# Changing a nanobody's interface with glutaredoxin

The target is glutaredoxin: MSSKPKVVVWSKTGCHFCGEIKSYLESQNQPYENIQVDGNDALRDVLETKYGIRYVPVVEIGGDNKYEALLNPDLEELGKVLESYNQAV

The starting binder is a nanobody: EVQLVESGGGLVKPGGSLRLSCAASGFTLSRTNNAWFRQAPGKEREFVSAISWDGRTRYADSVKGRFTISRDNAKNSLYLQMNSLRAEDTAVYYCAAWEFLSYSGGTRRVRGYWGQGTLVTVSS

This is the structural model for those sequences.
């Protein structure tokens, strides 16, 4: 029943919303990798290549070959998506 | 079902050329942002080249002038023409696509896909 997906959070310093997302993931015992884009145009170029945006937060959720990215999600939508992976059995 | 299948890898001498292909099925490639990434043994996967849904292209500095990305919408395929190959280009090359989903609840969702990879070996 429960299997935890790979989660990556794209964030920056001073981003309150990024902090709320990380705190939420921690409260759910969901491991995640953090990518800080502060002062790094190359990382923002990656976001633009993949998603057509240069802003954070971005949350990537899934597996090696197929995943979903949530661009600037609210916590309710993040929660629903994570719940779908935890119930994907 | 959605698939990205790379082909065209192989053994080639320095200075040679290869053309990689990536056939997409289960979605329309021209509605997605597309890219090639590569991963050499013992290294992290790195960006090579991208073409956006509207046709804009980008290249890593290390391949600029030698590699050309293109997309054939009629064949639903992505290509990477690799010229003037060097030993450091040796890697598994991956095709990737990012499909934009409906906007929901103030959140834009994107689905990402990766192929299984095709090996390129540049060696004398």
């Amino acid at each position: 029943m429960s299997s935890k997906p790979k989660v990556v959070v794209w964030s920056k310093t001073g981003c309150h919303f990024c902090g709320e997302i990380k705190s939420y993931l921690e409260s759910q015992n969901q491991p995640y990798e953090n990518i800080q884009v502060d002062g790094n145009d190359a990382l923002r170029d990656v976001l633009e290549t993949k998603y057509g945006i240069r802003y954070v937060p971005v949350v990537e959720i899934g597996g090696d070959n197929k995943y979903e990215a949530l661009l600037n999600p609210d916590l309710e939508e993040l929660g629903k998506v994570l719940e779908s992976y935890n119930q994907a059995v | 079902e959605v698939q990205l299948v790379e082909s065209g890898g192989g053994l080639v001498k320095p200075g040679g050329s290869l053309r990689l292909s990536c056939a997409a099925s289960g979605f329309t490639l021209s509605r997605t942002n597309n890219a090639w990434f590569r991963q050499a043994p013992g290294k992290e996967r790195e960006f090579v080249s991208a073409i956006s849904w509207d046709g804009r292209t980008r290249y890593a500095d290390s391949v600029k002038g030698r590699f050309t990305i293109s997309r054939d919408n009629a064949k639903n395929s992505l290509y990477l023409q690799m010229n003037s190959l060097r030993a450091e280009d040796t890697a598994v090359y991956y095709c990737a696509a990012w499909e934009f989903l409906s906007y929901s609840g103030g959140t834009r969702r994107v689905r990402g896909y990766w192929g299984q990879g095709t090996l390129v070996t540049v060696s004398s």

The site centers on a target strand running from Lys66 to Leu71, flanked by helices carrying Thr49, Lys50 and Tyr51 on one side and Glu77 on the other. The nanobody's third binding loop, CDR3, pairs with this strand through backbone hydrogen bonds, while CDR1 and CDR2 reach target Thr49. Residues are numbered sequentially along each chain, without an antibody numbering scheme.

All structures and binding effects described here are computed predictions, not experimental observations. Each variant is built from, and compared with, the best design so far, called the incumbent.

## Variant 1: F100I and G105K

In CDR3, F100I replaces a ring resting against target Tyr51, and G105K replaces a glycine that only grazes target Asp74 and Glu77. With this pair, predicted binding suffers, and the starting design remains the incumbent. No reliable bound arrangement emerges. Losing the aromatic contact or the glycine's flexibility could be responsible.

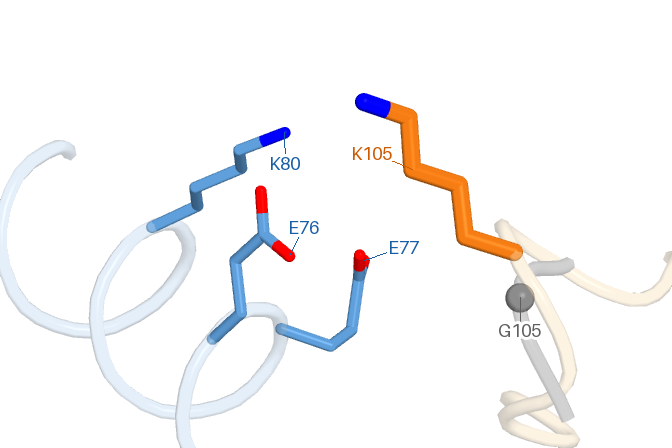
G105K near target Glu76, Glu77 and Lys80, with the old residue in gray, the new side chain in orange and target residues in blue. Here and below, any dashes link polar atoms that lie close in one sampled model; the text counts only contacts that most of the models share.

## Variant 2: T57I and S102G

T57I in CDR2 and S102G in CDR3 alter residues with no consistent target contact. Taken together, they appear to favor binding in the model, and both are carried forward. Neither new residue engages the target, but binder Ser104 gains a hydrogen bond to target Glu77. Glycine may let the loop settle differently, although the two changes cannot be separated.

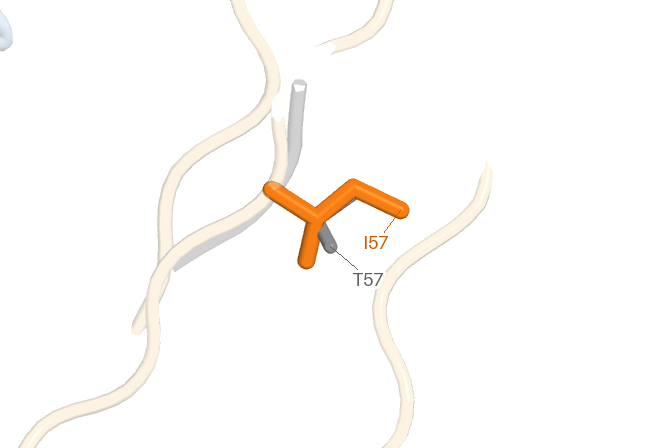
T57I, with no target residue near enough to show.

## Variant 3: W98Q

W98Q removes a CDR3 tryptophan that lies against target Lys50 and hydrogen-bonds to target Tyr67. After this change, the binder is predicted to hold the target far more loosely than the incumbent does, so Trp98 stays.

Gln98 still touches Lys50 but loses the hydrogen bond. Binder Arg58 gains a salt bridge to target Glu48 while approaching the like-charged target Arg54. Glutamine probably cannot replace the indole's combination of a broad surface and a well-placed donor.

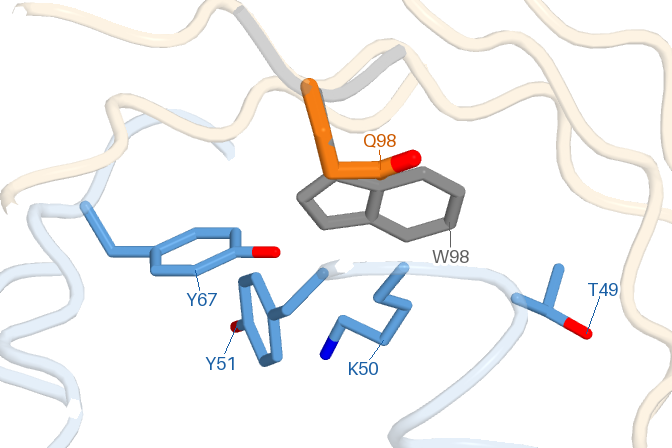
W98Q beside target Thr49, Lys50, Tyr51 and Tyr67.

## Variant 4: A50V and R108K

A50V enlarges a CDR2 alanine touching target Thr49. R108K replaces a CDR3 arginine that leans on target Leu71 and pairs with its backbone. It would seem that these changes leave predicted affinity lower, and neither is kept. Val50 and Lys108 retain the same partners, so the contacts do not explain the loss.

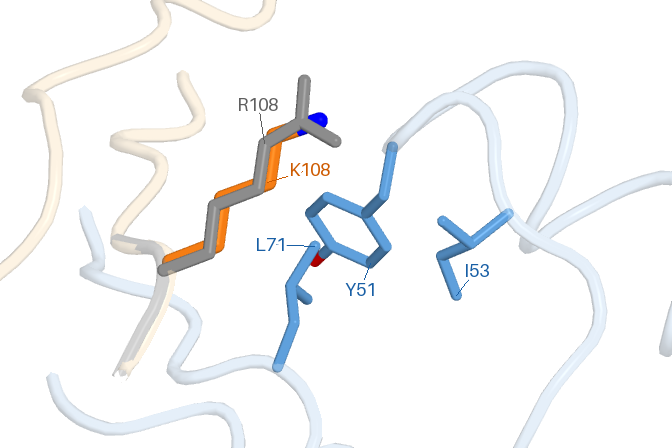
R108K with target Tyr51, Ile53 and Leu71.

## Variant 5: W98A and F100L

W98A and F100L remove two CDR3 rings, the first contacting target Lys50 and Tyr67, the second target Tyr51. Here modelled binding suffers greatly, and the incumbent stands. The variant cannot be placed on the target with confidence. Given W98Q, losing the tryptophan may be enough to explain this, leaving the effect of Leu100 unknown.

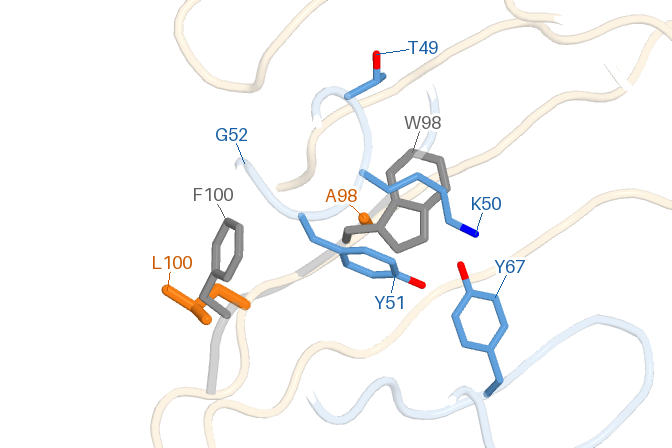
W98A and F100L facing target Thr49 through Gly52 and Tyr67.

## Variant 6: G112V

G112V adds a branched side chain where the CDR3 backbone hydrogen-bonds to that of target Tyr67. Taken on its own, it appears to disfavor predicted binding strongly and is dropped. No dependable complex results. The paired backbones may lie too close to admit valine, or the loop may need a conformation that glycine adopts more easily.

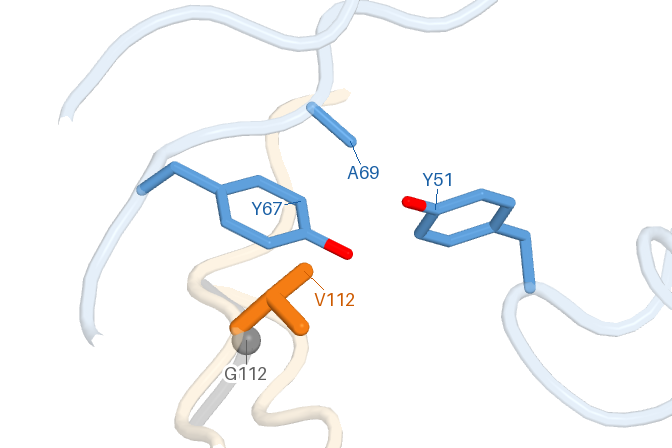
G112V among target Tyr51, Tyr67 and Ala69.

## Variant 7: T32A

T32A trims a CDR1 residue that has no lasting contact with the target. After the change, the binder is expected to hold on more tightly than the incumbent does, and this variant takes its place.

Ala32 also lacks a target partner, but binder Arg111 recovers a salt bridge to target Glu68 that it had in the starting design. The benefit is presumably indirect, perhaps through loop positioning.

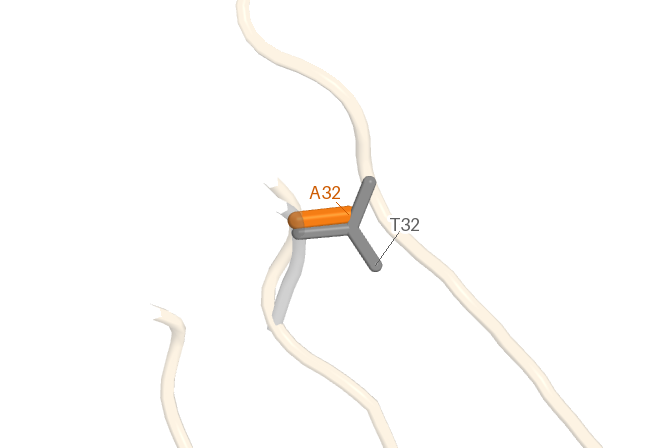
T32A, with no target residue within drawing range.

## Variant 8: W53L and R108E

W53L replaces a CDR2 tryptophan with no regular target partner. R108E reverses the charge of the CDR3 residue lying against target Leu71. It would seem that the pair leaves computed affinity higher, and both changes join the incumbent.

Leu53 makes no consistent contact, while Glu108 preserves the packing and backbone hydrogen bond with Leu71. A backbone bond needs no particular side-chain charge, which may explain why the reversal is tolerated. The contacts do not reveal which change helps, or why.

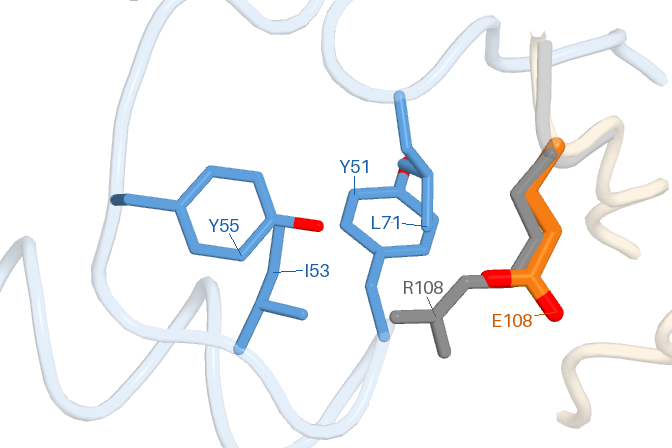
R108E near target Tyr51, Ile53, Tyr55 and Leu71.

## Variant 9: T107I

T107I alters a CDR3 threonine that nestles against target Leu70, Pro73 and Glu77 and hydrogen-bonds to the backbone of target Asp74. In this case predicted binding suffers badly, so Thr107 is retained.

Ile107 touches the same three residues but has no hydroxyl for the Asp74 bond. The bond from binder Ser104 to target Glu77 also disappears. Threonine probably anchors this part of the loop in a way that extra hydrophobic bulk cannot.

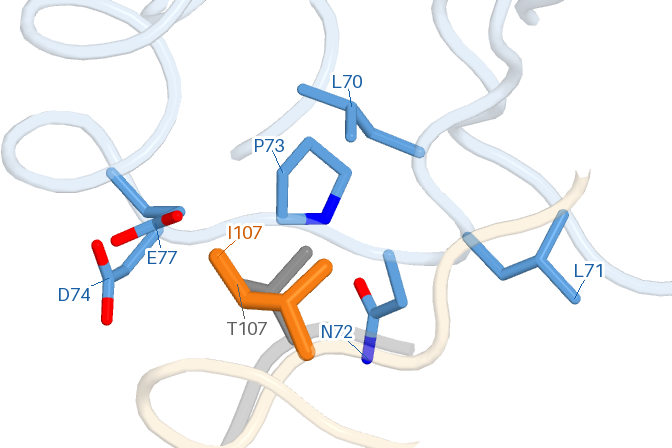
T107I against target Leu70 through Asp74 and Glu77.

## Variant 10: G112I

G112I puts isoleucine in place of the CDR3 glycine paired with the backbone of target Tyr67. By itself, the change appears to disfavor modelled binding heavily, and it is discarded. As with valine, no convincing complex forms, consistent with crowding or backbone strain from a β-branched residue.

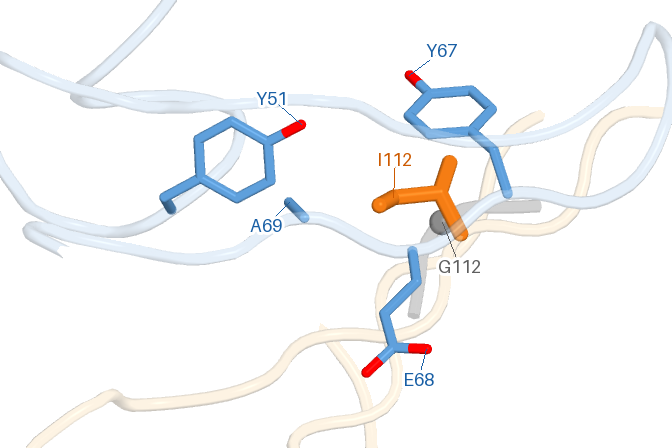
G112I beside target Tyr51, Tyr67, Glu68 and Ala69.

## Variant 11: A50L

A50L enlarges the CDR2 alanine, which in the incumbent only brushes target Thr49. Afterward, the binder's predicted grip is far looser than the incumbent's, and Ala50 stays.

Leu50 does press against Thr49, so fuller contact need not mean better binding. Its bulk may disturb the fit of neighboring binder residues around that threonine. The earlier variant containing A50V fits this reading, though it carried a second change.

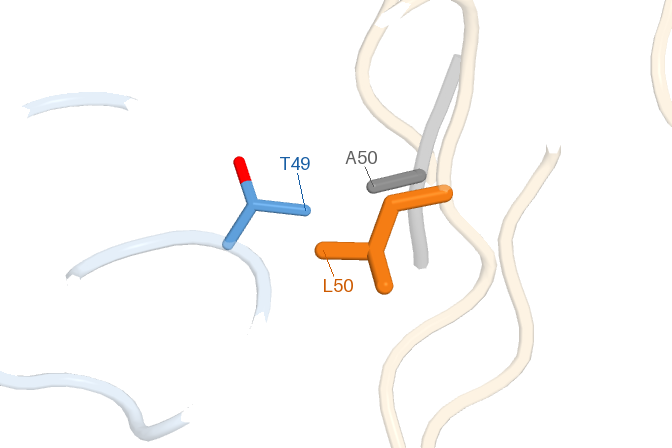
A50L next to target Thr49.

## Variant 12: W98T and G112Q

W98T replaces the CDR3 tryptophan, now touching target Lys50 and Tyr51 and hydrogen-bonded to Tyr67. G112Q replaces the glycine paired with that same Tyr67's backbone. Together they would seem to leave predicted affinity far lower, and neither is adopted. The bound orientation is uncertain. Both positions have been sensitive to single changes, so either could account for the loss.

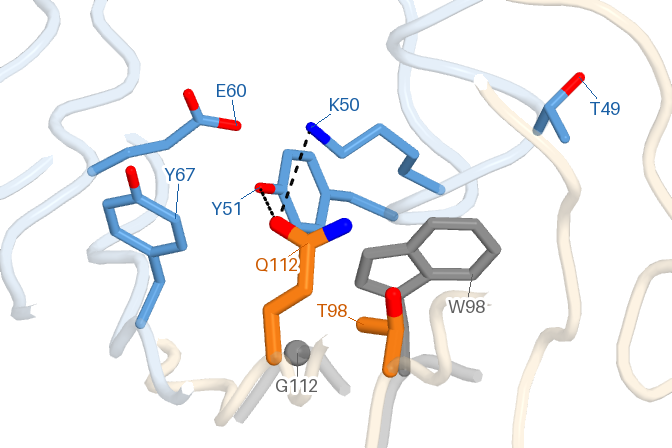
W98T and G112Q with target Thr49, Lys50, Tyr51, Glu60 and Tyr67.

## Variant 13: R109Y and V110L

In CDR3, R109Y replaces an arginine that forms salt bridges with target Glu68 and Glu77 and lies over Leu70. V110L lengthens a valine that touches target Tyr51 and Leu71 and pairs with the backbone of Ala69. For this pair, predicted binding is essentially unaffected, and the incumbent is kept.

Tyr109 loses the salt bridges but contacts target Leu70 and Val81 and hydrogen-bonds to Glu77. Leu110 keeps all of valine's partners. The tyrosine's new interactions may offset the lost charge pairing, or the two changes may offset each other.

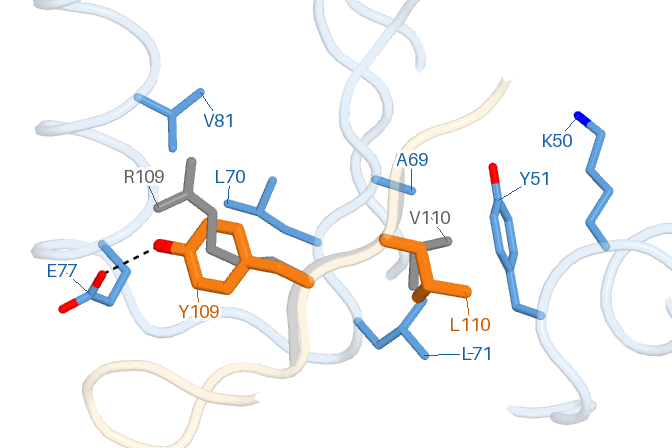
R109Y and V110L near target Tyr51, Ala69, Leu70, Leu71, Glu77 and Val81.

## Variant 14: R58H and G112L

R58H shortens a CDR2 residue hydrogen-bonded to target Thr49, while G112L adds bulk at the backbone pairing with target Tyr67. Taken together, they appear to disfavor computed binding sharply, and both are dropped. No trustworthy placement is found. Leucine is not β-branched, hinting that position 112 resists side chains more generally, but His58 may share the blame.

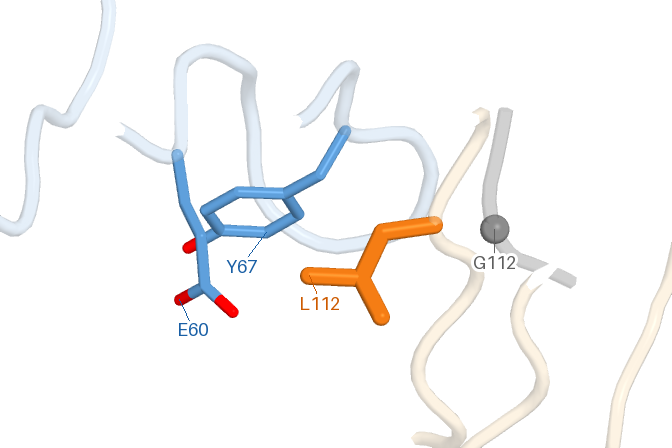
G112L near target Glu60 and Tyr67.

## Variant 15: N33F and A50R

N33F replaces a CDR1 asparagine that hydrogen-bonds to the backbone of target Thr49 and Lys50. A50R replaces the CDR2 alanine just in reach of Thr49. After both changes, the binder is predicted to hold on far more loosely than the incumbent, which stays.

There is no well-defined complex to inspect. Phenylalanine cannot supply the amide's hydrogen bonds, and arginine probably crowds a position where leucine was already costly.

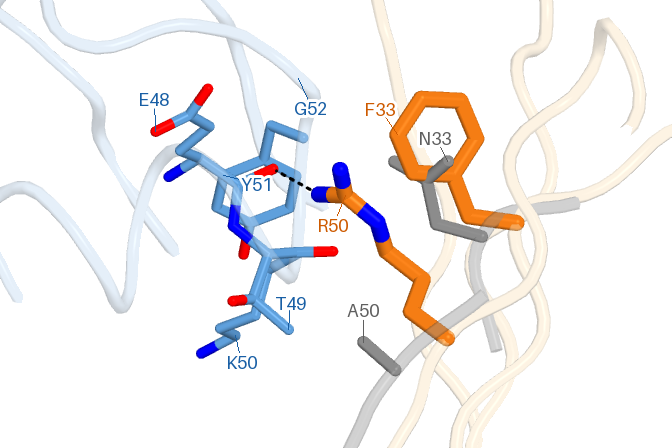
N33F and A50R facing target Glu48 through Gly52.

## Variant 16: F100Y and E108R

F100Y adds a hydroxyl to the CDR3 ring resting on target Tyr51, and E108R restores the original arginine beside target Leu71. It would seem that predicted affinity ends up lower, so Phe100 and Glu108 remain.

Tyr100 hydrogen-bonds to the backbone of Tyr51 in place of the earlier packing, while Arg108 keeps glutamate's contacts. The loss could reflect poorer ring contact, the partial undoing of variant 8, or both.

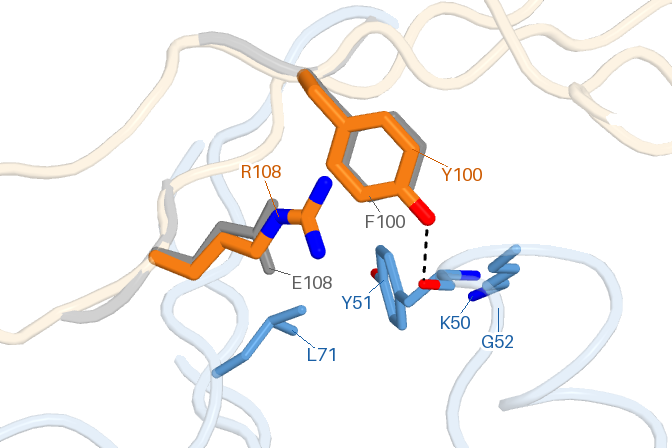
F100Y and E108R with target Lys50, Tyr51, Gly52 and Leu71.

## Variant 17: N33W and F100N

N33W puts a large ring where CDR1 hydrogen-bonds to the backbone of target Thr49 and Lys50. F100N puts a small amide where CDR3 meets target Tyr51. With these changes, expected binding suffers severely, and the incumbent is unchanged. The model gives no clear binding geometry. Lost hydrogen bonds, crowding and lost aromatic packing are all plausible causes.

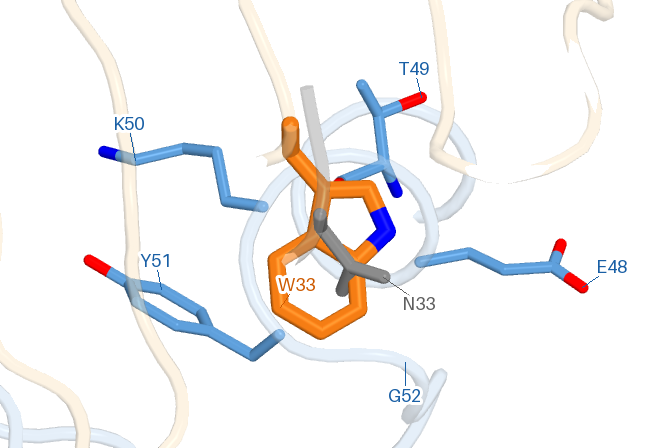
N33W beside target Glu48 through Gly52.

## The final design: T32A, W53L, T57I, S102G and R108E

The best design overall is variant 8: EVQLVESGGGLVKPGGSLRLSCAASGFTLSRANNAWFRQAPGKEREFVSAISLDGRIRYADSVKGRFTISRDNAKNSLYLQMNSLRAEDTAVYYCAAWEFLGYSGGTERVRGYWGQGTLVTVSS

Its predicted binding is far better than that of the starting design, with moderate confidence in the modelled interface. Of its changed residues, only Glu108 consistently touches the target, so much of the gain may be indirect.

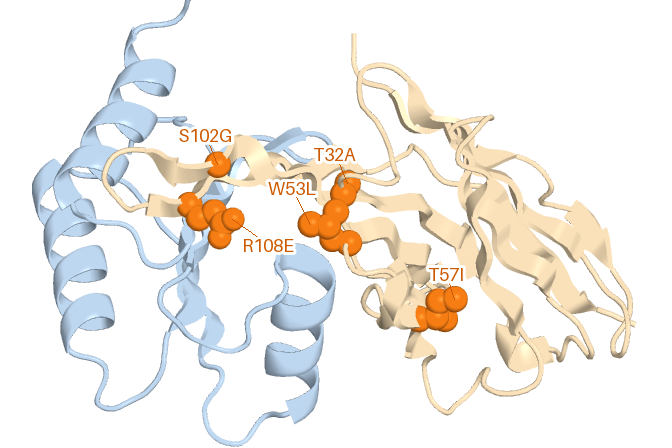
The final complex, with the target in pale blue, the binder in pale orange and side chains that differ from the start as orange spheres.

## What glutaredoxin wants from a binder

The predictions favor a CDR3 that runs along the target strand, with binder positions 108, 110, 112 and 114 bonding to the backbones of target Leu71, Ala69, Tyr67 and Asn65. Glycine is preferred at 112, where every variant carrying a replacement fares far worse. Glutamate suits 108, although its contribution is never isolated. Binder Arg109 and Val110 offer some latitude, since tyrosine and leucine together do about as well.

Around target Thr49 to Tyr51, the predictions favor binder Trp98 for packing and hydrogen bonding, and a small alanine at binder position 50. They also support the binder's aromatic Phe100 and hydrogen-bonding Asn33 and Arg58, though only through paired changes. Across the strand, they favor the hydroxyls of binder Thr107 and Ser104, directed at target Asp74 and Glu77.

The changes to avoid are added bulk at binder positions 50 and 112, loss of the indole at 98 or the hydroxyl at 107, and probably large rings at 33. Predicted gains come with preserving this core while adjusting residues mostly outside it.